The target is competence protein ComEA from Actinokineospora, possibly a single domain of it.

Target sequence: MVVAVVTGFVALSDSPVKEVPPDLAAATVDQPSASPSVAPEVVVDVVGKVASPGIRSLPDGSRVVDALRASGGALPGADLSALNLARRLGDGEQIHVGVPAPAVDGQAERPGALVNLNSASLAQLDTLPGVGSVTAQRILDWRTRHGRFTKVDQLHEIEGIGPARFTTLRDLVTVR

Starting minibinder sequence: SYRYYRLFLNVLRIMIIKMVRERAPEREIEIYNQALQRVKREFARDPRAFRSGSDLWRAFYRNVRELRRAQ

Modelled complex:
Amino acid sequence: MVVAVVTGFVALSDSPVKEVPPDLAAATVDQPSASPSVAPEVVVDVVGKVASPGIRSLPDGSRVVDALRASGGALPGADLSALNLARRLGDGEQIHVGVPAPAVDGQAERPGALVNLNSASLAQLDTLPGVGSVTAQRILDWRTRHGRFTKVDQLHEIEGIGPARFTTLRDLVTVR
Amino acid sequence: SYRYYRLFLNVLRIMIIKMVRERAPEREIEIYNQALQRVKREFARDPRAFRSGSDLWRAFYRNVRELRRAQ
């Protein structure tokens, strides 16, 4: 009876049970002294046969098994034999669970590479959110007319880039 | 279309990494992660439907809106 109640309660709760909810992160809310504090997180990308794939942060020092757990666990039938579950995570790492790395060039893509306005192709500009082919061409035309961008703020001069669009774009582009 | 897809994934990854590092609500990060997975599946089914970055972003934000309504 107690075992059945515990099993049914866990299954019926449908909540991710935090077996050990260390309150150290919650305690930092009470003491926001961050000057010597290391930002104790790594950002990882979990792809493949997991319940919730995607990009998320984990405490620095977390291991592959922690990334799996944070991603909702491996799906049934996932082959985990290629994973070292005990290995510590690297910041920016992509973890492939139960799938071959599809056409990955054997190197992790460079995370955080911004689009350089002065060297970007039409295709690169076209992949910026809210920048279609017309606006992308206007950016290239502006670059040709003025030589180069010297400040990201010059995107304000582009017809089709309003204030909301600029706010999104300023964090995705750079000038060099 | 595969060229636009790869470039789109890079830009979206930059956006989500920034959301995580700036401590956006976990619900929003999860919605963006799920929308990314949906767009990957849509692209795999019909890559020719995605002829530009705009097509990819339109599909992505459609999925974001749907996921917000579902939750």

All the structures and binding effects we discuss are computed predictions, not measurements.

## Mutant 1: R3->Y

We compare R3->Y with the template, meaning the best design so far, here the starting binder. Its predicted binding is about equivalent. R3, on the binder's first helix, only grazes target A123, and tyrosine finds no lasting contact, so there seems little to lose. We keep R3.

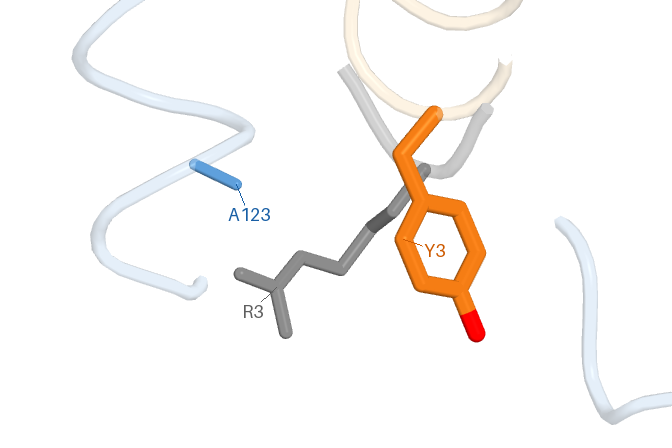
R3->Y beside target A123, with the old side chain in gray, the new one in orange and the target in blue. In every panel, a dashed line is a polar contact in that particular model; only those that persist from model to model count as bonds in the text.

## Mutant 2: Q37->V/S52->E/W57->N

We have reason to expect that Q37->V/S52->E/W57->N weakens binding. In the template, Q37 on helix 2 rests against target P53, and loop residue S52 brushes target D126. W57, on helix 3, lies against target L128 and P129 and hydrogen-bonds to the T127 backbone. Losing that ring is a plausible cause, but the mutant cannot be placed reliably, and three substitutions share the suspicion. None is kept.

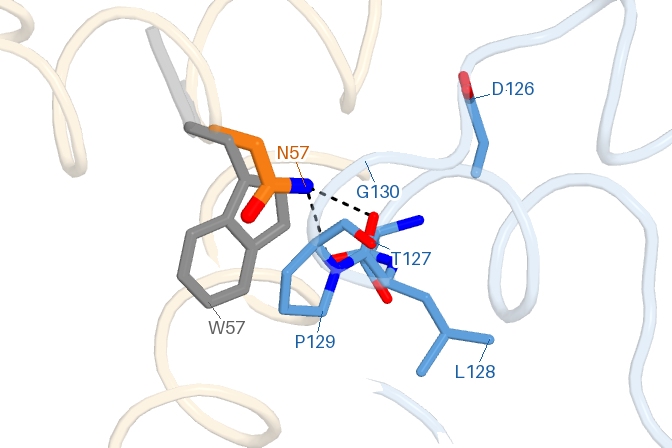
W57->N with target residues D126 through G130.

## Mutant 3: I17->V

The bottom line on I17->V is essentially unchanged predicted binding. On helix 1, either side chain sits against target V43 and I55. Valine is one carbon smaller but apparently still covers this hydrophobic patch. The template keeps isoleucine.

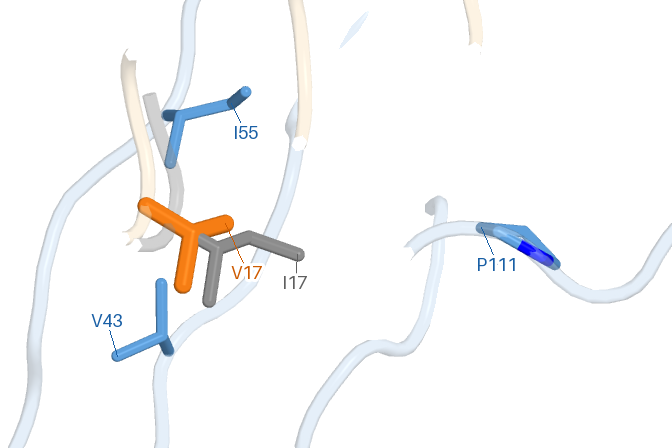
I17->V with target V43, I55 and P111.

## Mutant 4: R21->K

Against the target, R21->K is predicted to perform on par with the template. Late in helix 1, both residues lean on target V43 and form a salt bridge with D91. A flexible stem with a positive tip seems to serve in either form. R21 stays.

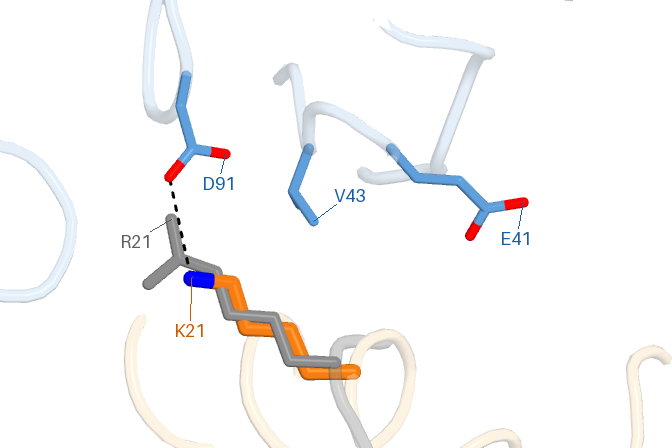
R21->K with target E41, V43 and D91.

## Mutant 5: F8->Y/N10->P/I17->V

F8->Y/N10->P/I17->V leaves us with a weaker predicted binder, which we set aside. On the template's first helix, F8 skims target T127, and N10 hydrogen-bonds to the backbone of target A113. We have no trustworthy placement for the mutant, but I17->V is tolerated alone. Proline is my main suspect, since it lacks asparagine's amide and tends to break helices, though it is not tested separately.

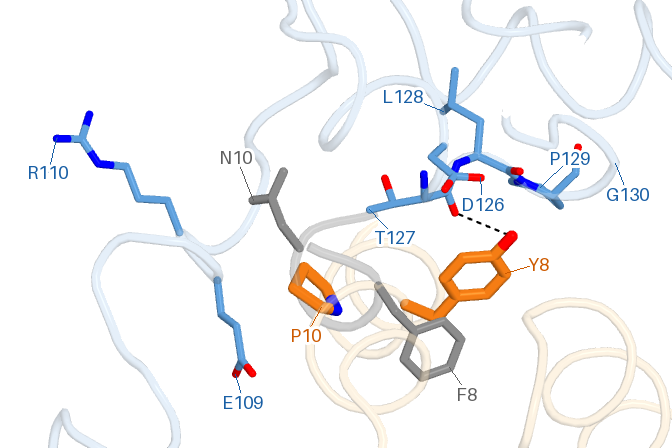
F8->Y/N10->P with target E109, R110 and D126 through G130.

## Mutant 6: K40->M

When K40->M is weighed against the template, its computed binding comes out about equal. K40, on helix 2, just reaches target V47, while methionine has no stable partner. Binder R13 picks up a contact with target P111, without evident benefit, and lysine remains.

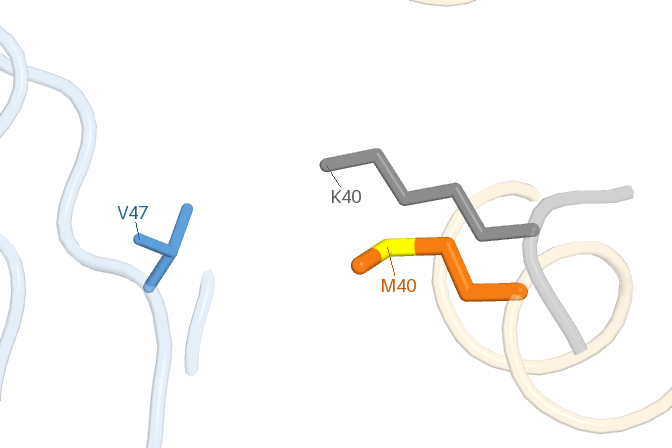
K40->M near target V47.

## Mutant 7: L7->M/I17->V/S54->Y

We can expect L7->M/I17->V/S54->Y to bind more weakly. The template's L7, on helix 1, nestles against target A123, Q124 and T127, while its S54, on helix 3, lightly meets target D126 and G132. The mutant's position is uncertain. Since valine at 17 is harmless alone, methionine may fit poorly or tyrosine may crowd the interface; we cannot tell which. The template stands.

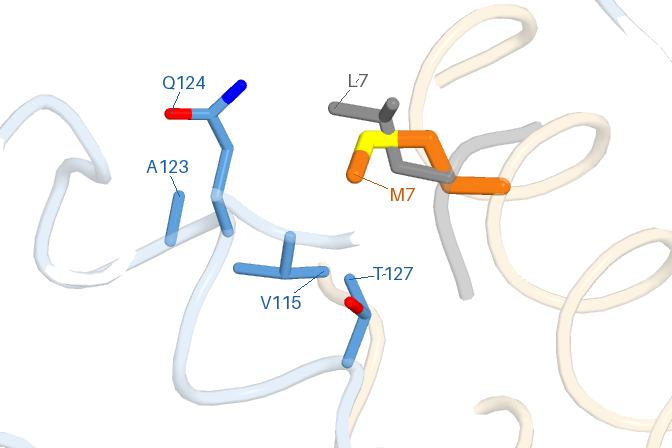
L7->M with target V115, A123, Q124 and T127.

## Mutant 8: E30->M

For E30->M, the verdict is no real change in predicted binding. Neither side chain at this helix 2 position holds a contact with the target here, which probably explains why removing the charge matters so little. We retain E30.

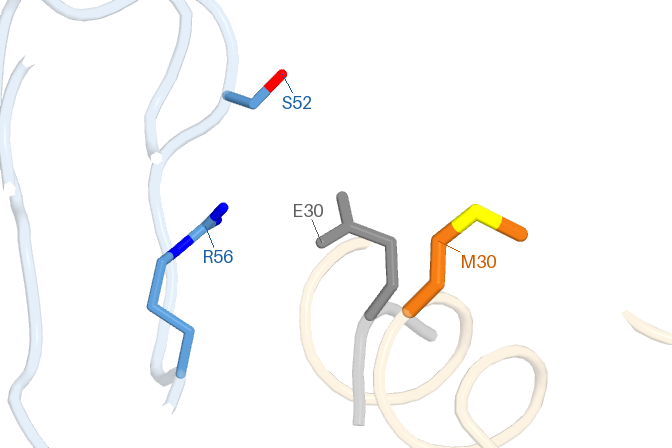
E30->M with target S52 and R56.

## Mutant 9: R21->Y

In the prediction, R21->Y performs far worse than the template, and we discard it. Arginine touches target V43 and pairs with D91, whereas the tyrosine mutant has no dependable bound arrangement. Remember that lysine is tolerated here. Together, these results suggest a need for positive charge on a flexible chain, which a rigid, neutral ring cannot supply.

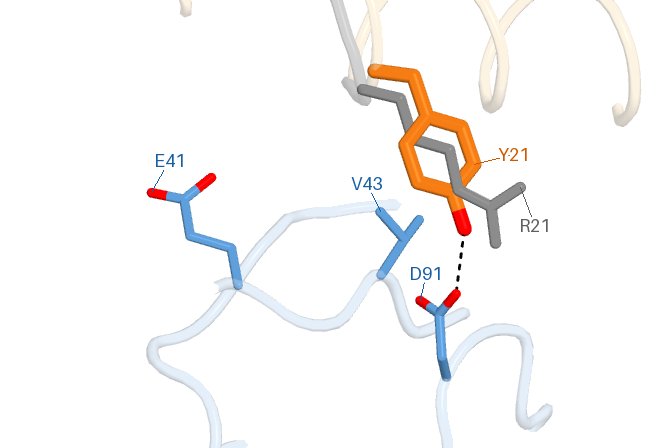
R21->Y with target E41, V43 and D91.

## Mutant 10: W57->I

W57->I gives a weaker binder, by computation. Isoleucine is still hydrophobic, but it cannot donate tryptophan's hydrogen bond to the target's T127 backbone, and it offers less surface to L128 and P129. With the mutant's placement in doubt, we can only infer that those features matter. Tryptophan stays.

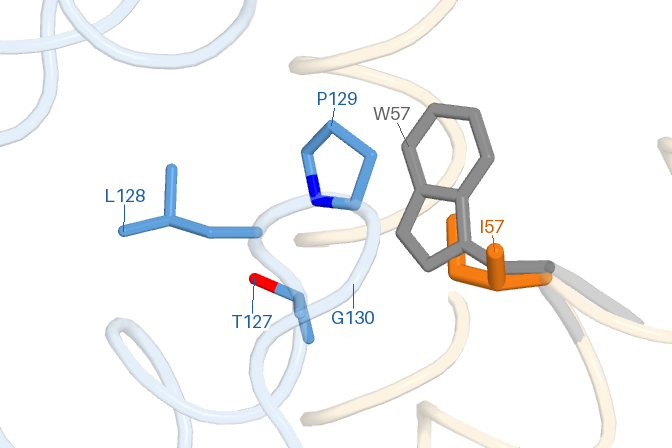
W57->I, laid onto the template's pose, with target T127, L128, P129 and G130.

## Mutant 11: I14->W

Set beside the template, I14->W is judged about equivalent in modelled binding. I14, midway along helix 1, contacts target G112, L114 and L172; tryptophan meets D171 and L172, and the binder shifts. Binder S54 gains hydrogen bonds to target D126, while binder Y4 and L7 lose contact with target D126 and A123, respectively. Gains and losses may cancel, and we keep I14.

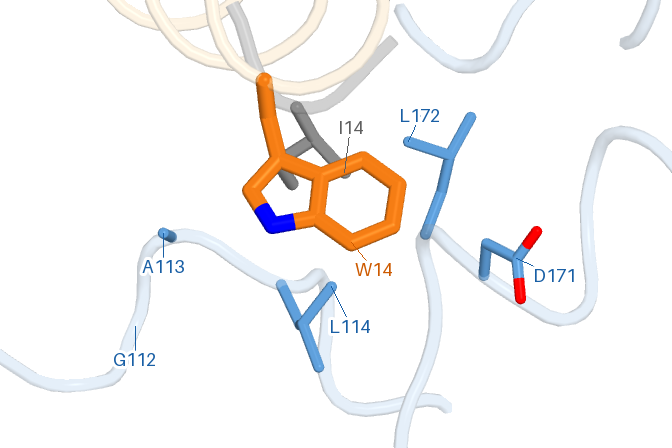
I14->W with target G112, A113, L114, D171 and L172.

## Mutant 12: L7->Y

There is reason to expect that L7->Y makes binding much stronger. Notice that tyrosine has the same target partners as leucine: A123, Q124 and T127. Its broad ring and hydroxyl may suit this partly polar surface better. Binder R6 also gains a salt bridge to target E109, although the contacts alone hardly explain so large an effect. This mutant becomes the template.

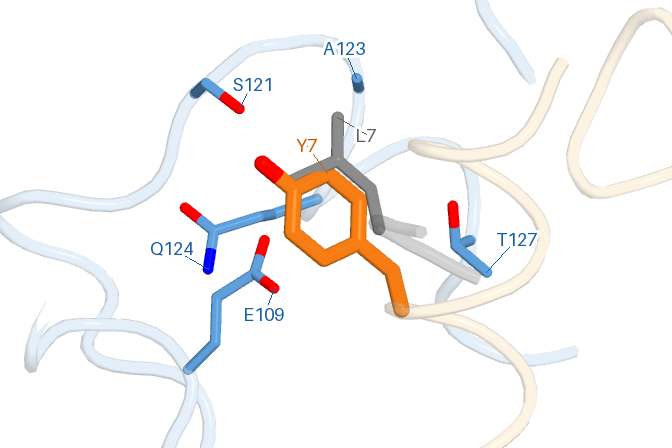
L7->Y with target E109, S121, A123, Q124 and T127.

## Mutant 13: V11->N

The upshot of V11->N is improved predicted binding. One helical turn beyond binder Y7, valine lies against target P129 and L172. Asparagine trades those contacts for a hydrogen bond to the backbone of target T127. Satisfying a polar backbone group is apparently worth more here than a small hydrophobic contact. We carry N11 forward with Y7.

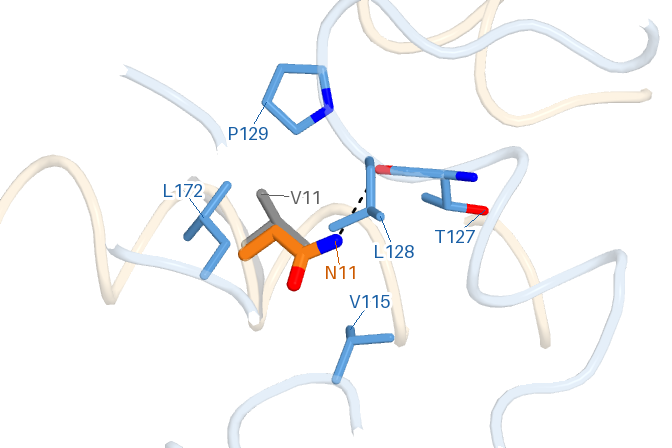
V11->N with target V115, T127, L128, P129 and L172.

## Mutant 14: Y2->R/K18->I/E22->R

Y2->R/K18->I/E22->R is computed to outperform the template. All three sit on helix 1, where position 2 has no regular partner before or after. I18 still touches target D171 but gives up lysine's salt bridge to it. R22 takes over that pairing, from a position where glutamate was idle. Binder Y4 also gains a contact with target T127, and binder N11 another hydrogen bond to it.

Exchanging negative charge for positive near an aspartate makes chemical sense, but we cannot credit any one substitution. All three enter the template.

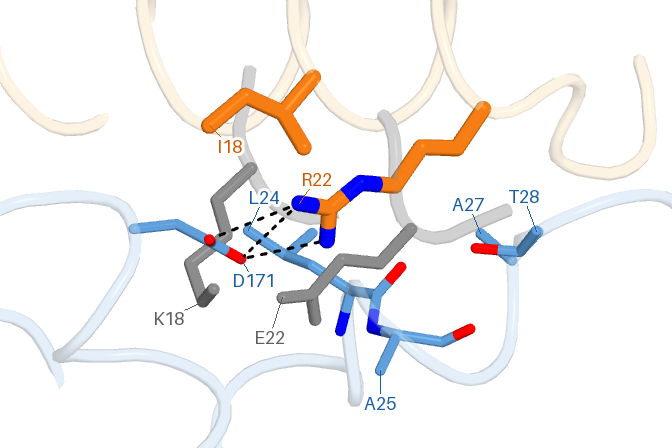
K18->I/E22->R with target L24, A25, A27, T28 and D171.

## Mutant 15: Y4->K/F8->M/R22->Q

Y4->K/F8->M/R22->Q leaves the binder much weaker in the prediction. Early in helix 1, Y4 covers target A123, D126 and T127; lysine keeps A123 and T127 and forms a salt bridge with D126. Binder position 8 only grazes target T127 either way, and Q22 loses the bridge to target D171. So a new salt bridge guarantees nothing. Losing the Y4 ring or the R22 charge may outweigh it, but these effects are not separated. We adopt none of them.

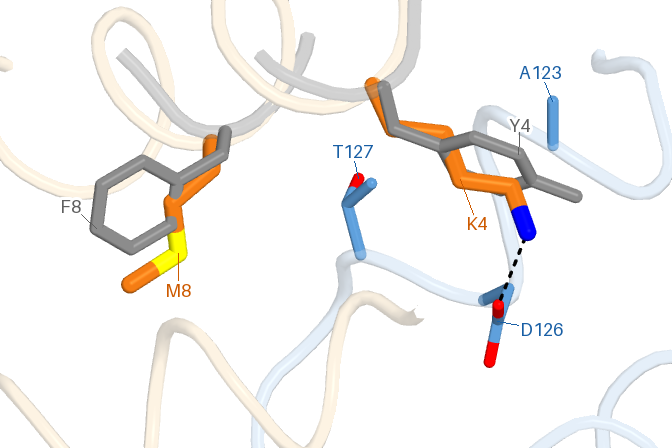
Y4->K/F8->M with target A123, D126 and T127.

## Mutant 16: R13->M

Assessed against the template, R13->M has far worse predicted binding. From helix 1, arginine pairs with target D45, touches I55 and hydrogen-bonds to the G92 backbone. Methionine lies against target V43, D45 and I55, making neither polar interaction. Binder Y4 and N11 each lose a contact with target T127, and binder I17 leaves target I55.

New contacts appear, from binder V20 to target E41, binder L36 to target I55, and a salt bridge from binder K40 to target D45. They seemingly cannot replace arginine's anchoring, so R13 remains.

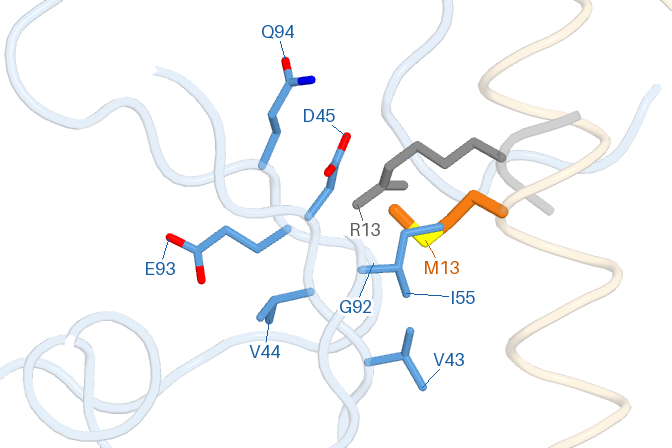
R13->M with target residues including V43, D45, I55 and G92.

## Mutant 17: Y61->F

We expect Y61->F to make binding neither stronger nor weaker. Neither ring at this helix 3 position engages the target consistently, so the hydroxyl appears dispensable. The template is unchanged.

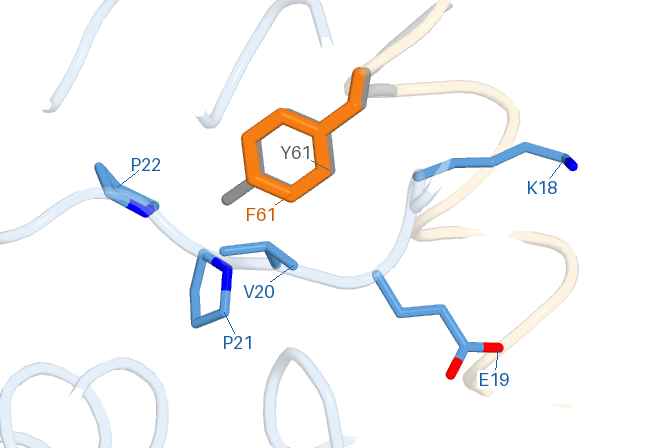
Y61->F with target residues K18 through P22.

## Mutant 18: K40->Q

The bottom line on K40->Q is poorer predicted binding. Lysine's faint contact with target V47 disappears, and the binder shifts. Its I17 moves from target V43 to V44 and D45, its R13 settles against target D45, and its V20 loses target I55 and R56. Methionine also removes this charge and is tolerated in an earlier template, so the shift is a likelier explanation than charge alone. Why glutamine causes it is unclear. We keep K40.

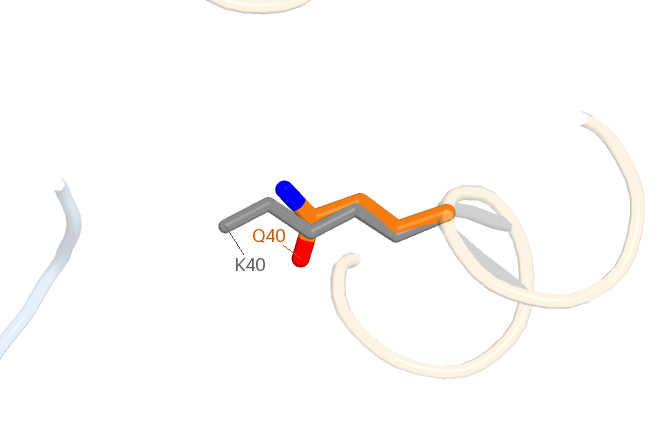
K40->Q, with the old binder laid onto the new pose and no target residue near enough to draw.

## What the predictions favor

The best design carries Y2->R/L7->Y/V11->N/K18->I/E22->R. It is predicted to bind far better than the start, with a confidently modelled interface.

Final sequence: SRRYYRYFLNNLRIMIIIMVRRRAPEREIEIYNQALQRVKREFARDPRAFRSGSDLWRAFYRNVRELRRAQ

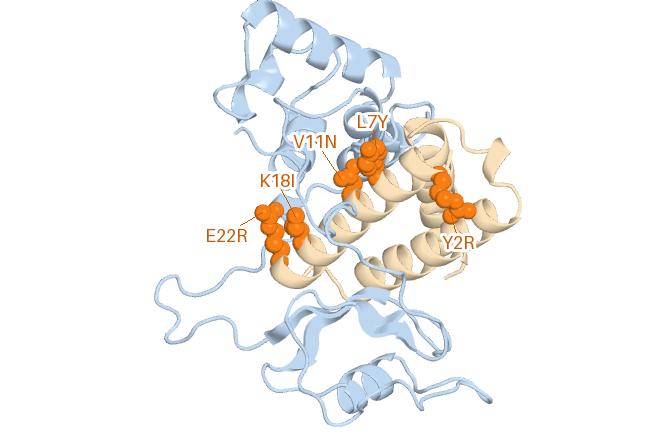
The final complex, with the target pale blue, the binder pale orange and side chains that differ from the start as orange spheres.

The predictions favor a binder whose first helix spans two target regions. Around target A123 to P129, they favor tyrosine at binder position 7 and a hydrogen-bonding asparagine at 11, alongside the retained Y4, N10 and, from helix 3, W57. Over target V43 and I55, the binder keeps aliphatic residues at 16, 17 and 20, with valine acceptable at 17, while N33 and Q37 add contacts from helix 2. Binder position 14 accepts isoleucine or tryptophan against target L172.

They also favor positive side chains facing the target's aspartates: binder R13 at D45, arginine or lysine at position 21 opposite D91, and probably R22 at D171, though that position only changes in combination. Single substitutions at binder positions 3, 30 and 61 offer no predicted gain. The substitutions to avoid, by these predictions, are methionine at 13, tyrosine at 21, glutamine at 40, isoleucine at 57 and, most likely, proline within the binding helix.